We began with a nanobody modelled against a glutaredoxin domain-containing protein from Micrococcales, its three CDR loops spread over a helix, several strands and a loop.

The target: MTPPTTMLDIPRTAHAEPEITIYGPEQCPNCEKAMGLFDRNKIAYTKITIEPGDKDHRYITEELGYTAAPVIVLTFTSGANPHTVHWGGHRMDMLMATKSLVANIRAAAEAETADEAVPVSA

The starting nanobody: QWQLVESGGGLVQAGGSLRLSCTASGFDVDFYIVGWYRQTAGNEREWVAFITFPGSKHYADSVKGRFTISRDNAKNTVYLQMNSLKPEDTAVYYCATYRIRDNGIISWGQGTPVTVSS

The two are predicted to dock like this:
Amino acid sequence: MTPPTTMLDIPRTAHAEPEITIYGPEQCPNCEKAMGLFDRNKIAYTKITIEPGDKDHRYITEELGYTAAPVIVLTFTSGANPHTVHWGGHRMDMLMATKSLVANIRAAAEAETADEAVPVSA
Amino acid sequence: QWQLVESGGGLVQAGGSLRLSCTASGFDVDFYIVGWYRQTAGNEREWVAFITFPGSKHYADSVKGRFTISRDNAKNTVYLQMNSLKPEDTAVYYCATYRIRDNGIISWGQGTPVTVSS
């Protein structure tokens, strides 16, 4: 059994924005909260609608071990191996940490272009 | 038990194409992240591409636009279509399975050599 996931498992910055996958049933108020947060912040994700007993439902319950929607997987693709952070249920702490990560990545990208605007003396 | 078998490697002229296959047994490829890596003598394995559980495809910068990863769940097989091959693509190509629950690579194939001649 894996240790409980915390917001500390989400890095403060990364090379690129993570791929975000959201699993949940069609009627899922907490999925809507997560998607709403991501939409308002222009954060891309893929929603996979699950039905009882389908392969996606078996995957999140049997392989990942979650019983409460939404189940969210962040996939980071930089480096030699993929790295993932995942959780189940409504976790506003995890959603806010994800938002902060994406904001930091975007701010760093903006700063790199602005920082190269060293005074024209160069 | 858990096995990955690569095939499709060989000798090809620069500018040519090859299609690599990675067939899994003991697990379903659509429940894992499956990737391709390549290695030249004396160097560490270099990531090339992977396909995630929902089917998203990711590529190293050196191969973007030339290589395409895909998955056929019925055949339990992941493919790497390699186009516009260059001599620097010469390597042994390995497929590997990343398990989200273990947060790591849990299985490697035996490798299939690819040689791109100038």

Numbering ran sequentially along each chain, without an antibody scheme. In CDR1, Asp30 and Phe31 met the target's helix at Lys55 and Tyr59. CDR2 reached from that helix to the target's Glu19 and Thr77, while CDR3 lay along the target's Thr84 and His86. All structures and outcomes here were computed, with no affinity measurements behind them.

Our first variant, F31A/Y98F, ranked worse than the start. Phe31 had rested on the target's Lys55 and Tyr59, and Tyr98 had hydrogen-bonded to the target's Thr84 backbone. Losing either the ring at 31 or the hydroxyl at 98 could have mattered, but no reliable pose emerged.

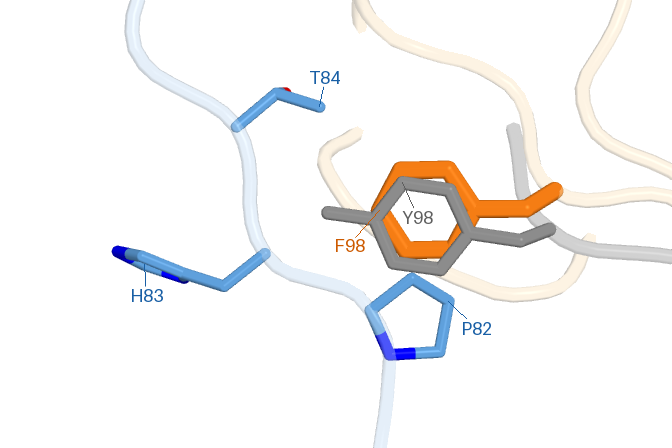
Y98F is shown with the old side chain gray, the new one orange, and target Pro82, His83 and Thr84 blue. These views use one predicted model apiece and draw its polar contacts as dashes; the text counts only contacts that most of the models share.

P54E/H58V/Y98T ranked far worse than the start. It put a charge where proline had touched the target's Thr21 and Ile48, and removed side chains that hydrogen-bonded to target Glu19 and Thr84. The complex was too uncertain to show what replaced those contacts.

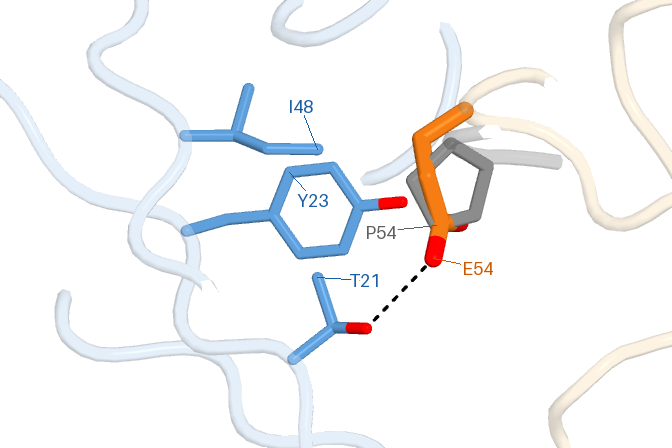
P54E is shown near target Thr21, Tyr23 and Ile48.

D28T/F53Y/I100V greatly outperformed the start in silico and became the current lead. Tyr53 kept the ring contacts with target Tyr23, Asp56 and Tyr59, reached Lys55, and added a hydrogen bond to Asp56, a natural partner for a hydroxyl. The smaller Val100 still fitted against target Leu64, Thr84 and His86, and gained a backbone hydrogen bond to His86. Position 28 made no lasting contact either way, so the other two mutations seemed the likelier contributors.

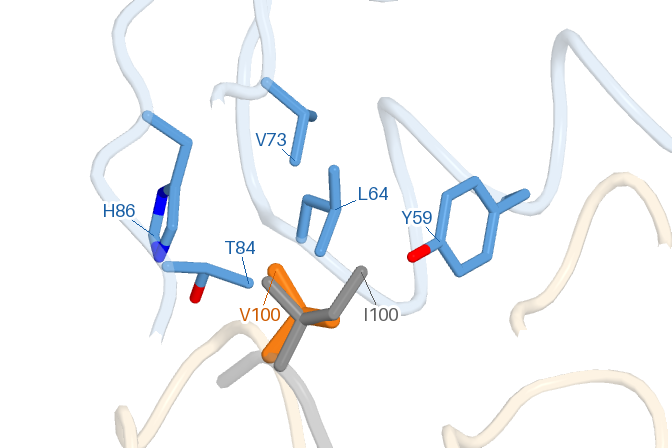
I100V is shown among target Leu64, Thr84 and His86.

F31Y/Y53N/R101L was a far poorer predicted binder than the current lead. It could not be placed reliably, but asparagine lacked the ring that had spanned the target's Tyr23 and helix, which was one plausible cost.

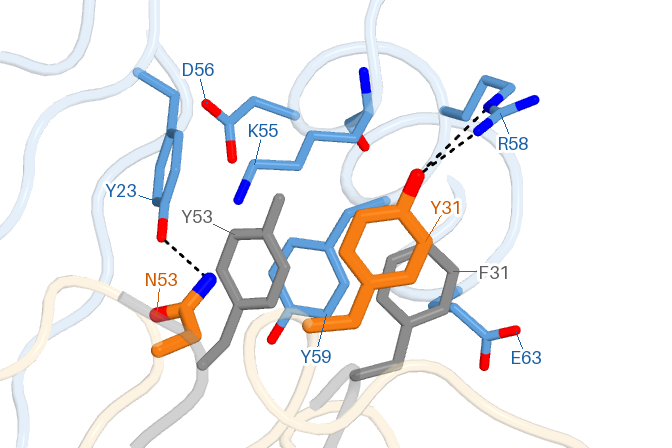
F31Y and Y53N appear beside target Lys55, Asp56 and Tyr59.

Y32V/F50Y/Y53R underperformed badly in silico. Arg53 formed a salt bridge with target Asp56 but left Tyr23, while Val32 lost target Glu63 and Tyr50 lost target Thr75. The new charge pair apparently could not offset the wider losses.

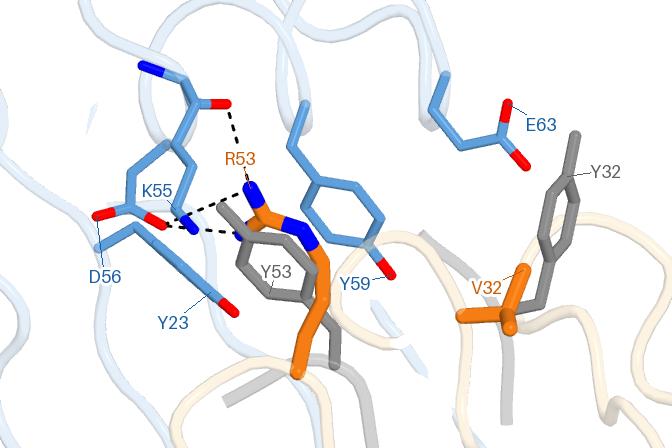
Y53R and Y32V appear with target Asp56, Tyr59 and Glu63.

Y53F/H58N was predicted to be very harmful. Without its hydroxyl, the ring at 53 left the target's helix for Thr21 and Val73, suggesting that the hydrogen bond had helped to position it. Asn58 still touched target Thr77 but lost histidine's bond to Glu19.

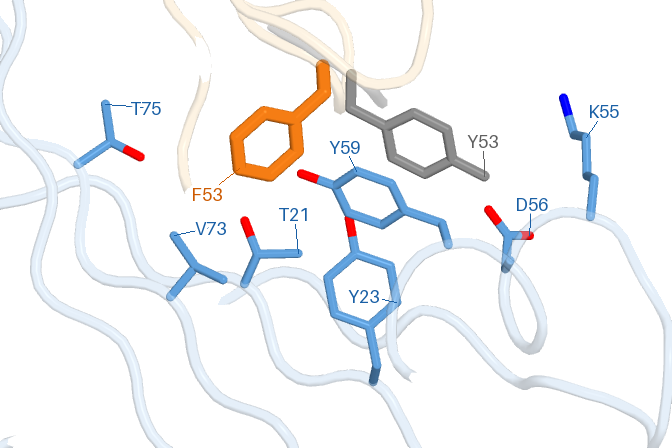
Y53F is shown with target Thr21, Asp56, Tyr59 and Val73.

Y53F/R101K/N103D ranked far below the current lead. Here Phe53 stayed on the helix, though without the bond to target Asp56 or the contact with Tyr23. Lys101 traded target Leu64 for Glu63 and Asp103 gained a bond to target His83, but Val100 lost its backbone bond.

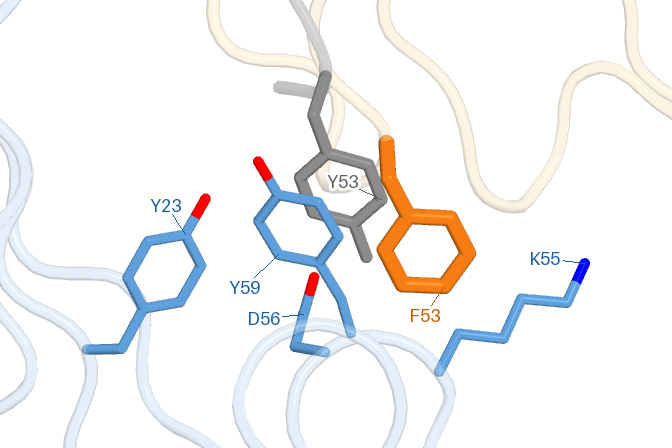
Y53F appears beside target Tyr23, Lys55, Asp56 and Tyr59.

Y32K/P54L/S56I gave a much poorer predicted binder. The old residues had met the target's Glu63, Ile48 and Glu19, respectively. Isoleucine's side chain could not reproduce serine's hydrogen bond, although without a dependable pose that explanation remained a guess.

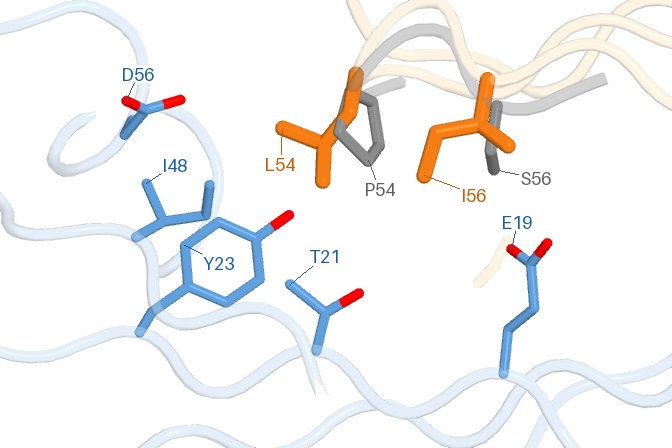
P54L and S56I are shown near target Glu19 and Ile48.

I33L/Y53F/Y98I ranked far worse. Leu33 reached target Thr75, Ile98 settled on target Pro82, and CDR3 gained backbone bonds. However, Phe53 lost target Lys55 and Asp56, and Phe50 came away from target Thr75 and Thr77, pointing to CDR2 as the likely trouble.

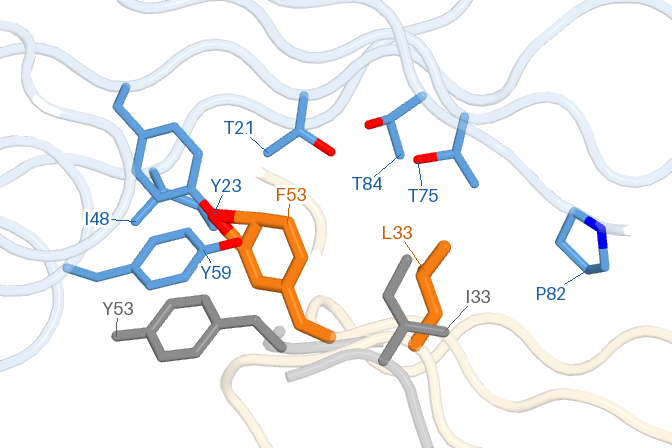
Y53F and I33L appear with target Tyr23, Tyr59 and Thr75.

F31I/F50Y underperformed the current lead in silico. Ile31 exchanged target Lys55 for Glu63, while Tyr50 kept target Pro82 but lost Thr75 and Thr77. Both variants with Tyr50 thus lost packing there, hinting that the extra hydroxyl fitted poorly.

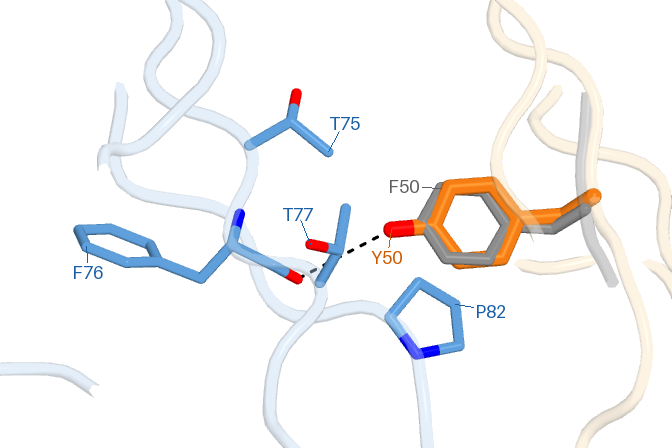
F50Y is shown beside target Thr75, Thr77 and Pro82.

The prediction for F31E/R101N was strongly harmful. An acid replaced the ring lying on target Lys55 and Tyr59, and a short amide replaced the arginine reaching target Leu64. Lost packing was a possible cause, but the model settled on no clear arrangement.

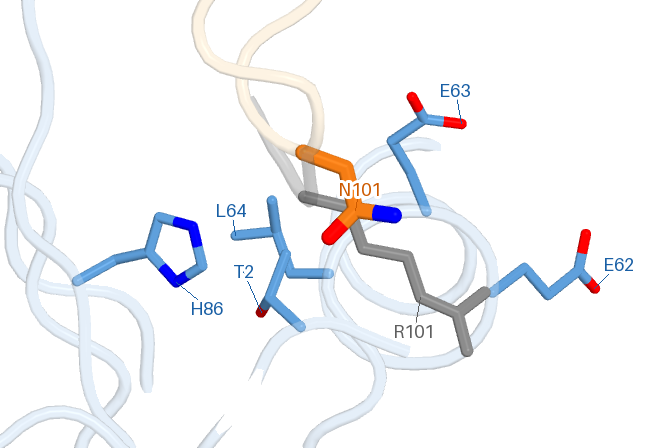
R101N appears near target Glu62, Glu63 and Leu64.

Y53F/V100I ranked far worse. These reversions left only Thr28 distinguishing it from the start. Although its pose was unresolved, the result supported Tyr53, Val100 or both, with their bonds to target Asp56 and His86, as the source of the earlier gain.

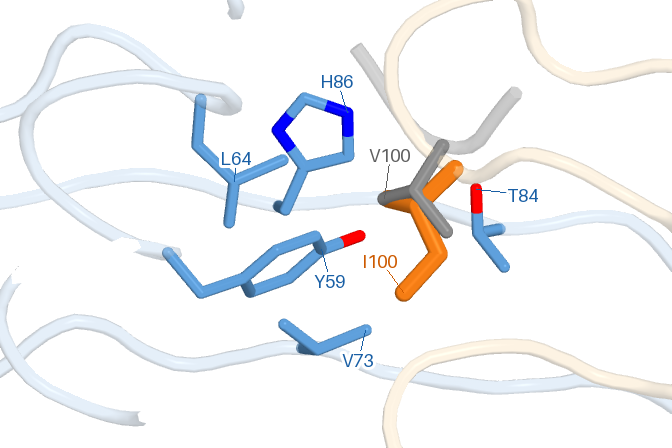
V100I is shown among target Leu64, Thr84 and His86.

F31Y/Y53F/V100F fell far short of the current lead in silico and yielded no trustworthy structure. The hydroxyl at 53 was again missing, and phenylalanine may have crowded valine's place against target Leu64, Thr84 and His86.

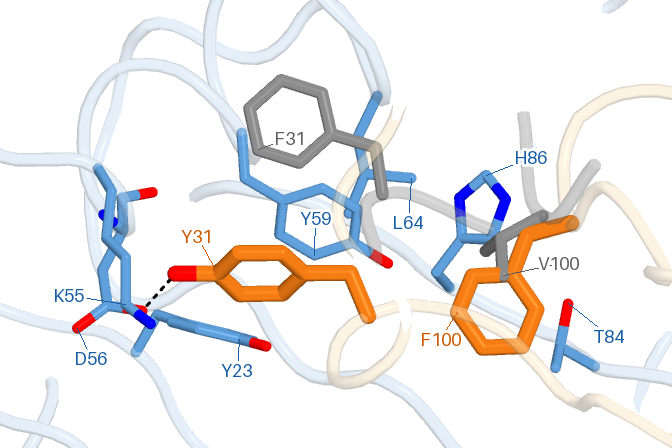
V100F and F31Y appear with target Lys55, Tyr59, Leu64 and His86.

D30E/Y98I ranked better and became the current lead. The longer Glu30 kept the salt bridge to target Lys55 and also lay against it. Ile98 gave up tyrosine's hydrogen bonds to target Thr84 for nonpolar contact with Pro82. Val100 and Arg101 gained backbone bonds to target Thr84 and His86, respectively, though Arg99 lost its salt bridge to target Glu63. Those backbone bonds had also accompanied Y98I earlier, so that variant's poor showing probably arose from its other mutations.

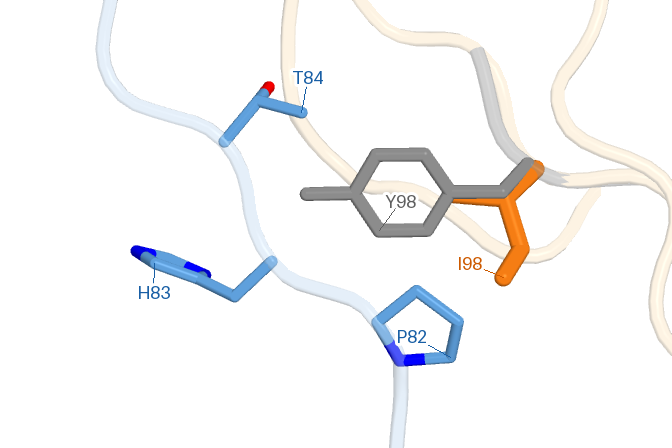
Y98I is shown beside target Pro82, His83 and Thr84.

F50I/Y53V was a much poorer predicted binder than this new lead. Ile50 lost target Thr75, Val53 retained only target Tyr59, and His58 lost its bond to target Glu19. The branched side chains seemed too small to cover what the rings had.

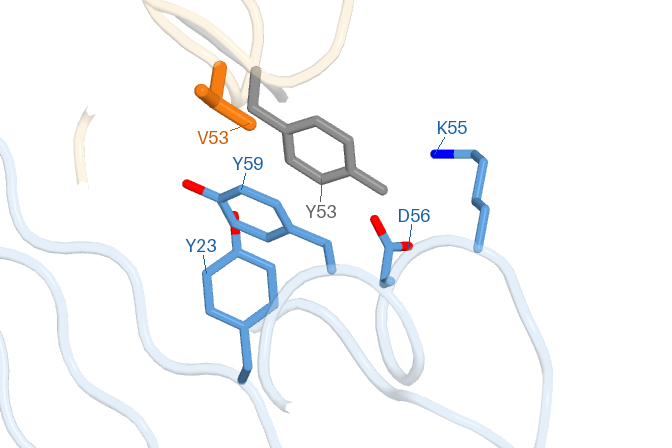
Y53V appears with target Tyr23, Lys55, Asp56 and Tyr59.

I33L/T52I/G104E outperformed the current lead in silico and was kept. Leu33 rested on target Pro82 as isoleucine had, Ile52 only grazed the target as threonine had, and position 104 still had no steady partner. Elsewhere, Phe31 regained target Tyr59 and Pro54 regained target Ile48, but the mutated residues' own contacts did not explain the improvement.

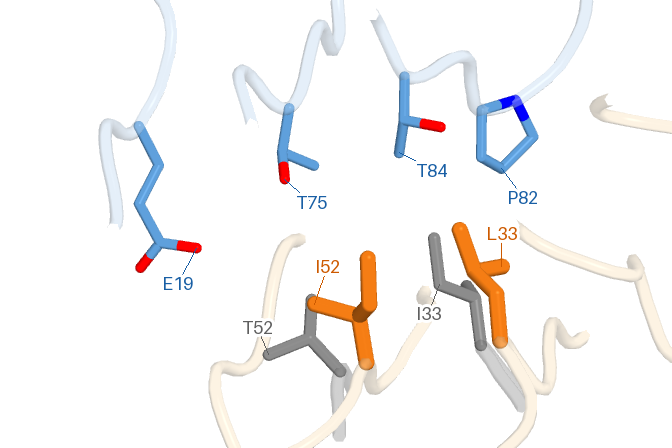
I33L and T52I are shown near target Glu19, Thr75, Pro82 and Thr84.

That variant was the best overall. It carried D28T/D30E/I33L/T52I/F53Y/Y98I/I100V/G104E and ranked far better than the start, with a confidently predicted interface.

Its sequence: QWQLVESGGGLVQAGGSLRLSCTASGFTVEFYLVGWYRQTAGNEREWVAFIIYPGSKHYADSVKGRFTISRDNAKNTVYLQMNSLKPEDTAVYYCATIRVRDNEIISWGQGTPVTVSS

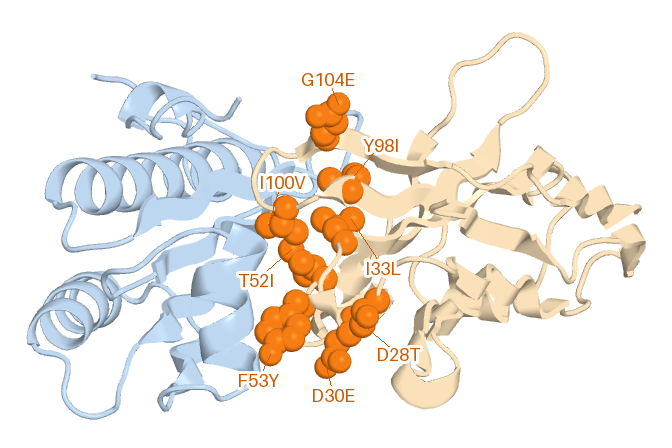
The final complex is shown with the target pale blue, the binder pale orange, and side chains changed from the start as orange spheres.

So what did this target want? The predictions favored tyrosine at binder position 53, with a ring for target Tyr23 and Tyr59 and a hydroxyl for Asp56. Every variant replacing it ranked far worse, although none changed it alone. Along the same helix, they favored an acid at 30 facing target Lys55, with phenylalanine beside it at 31.

In CDR3, they favored the aliphatic Ile98 on target Pro82 and the compact Val100 against target Leu64, with backbone hydrogen bonds to the target's Thr84 and His86. The better designs also kept Phe50 across target Thr75, Thr77 and Pro82, and the polar Ser56 and His58 bonded to target Glu19. The changes to avoid, judging from mutations made in combination, were removing the rings at 31, 50 or 53, adding a hydroxyl at 50 or dropping it at 53, enlarging 100, and taking away the partners of the target's Glu19.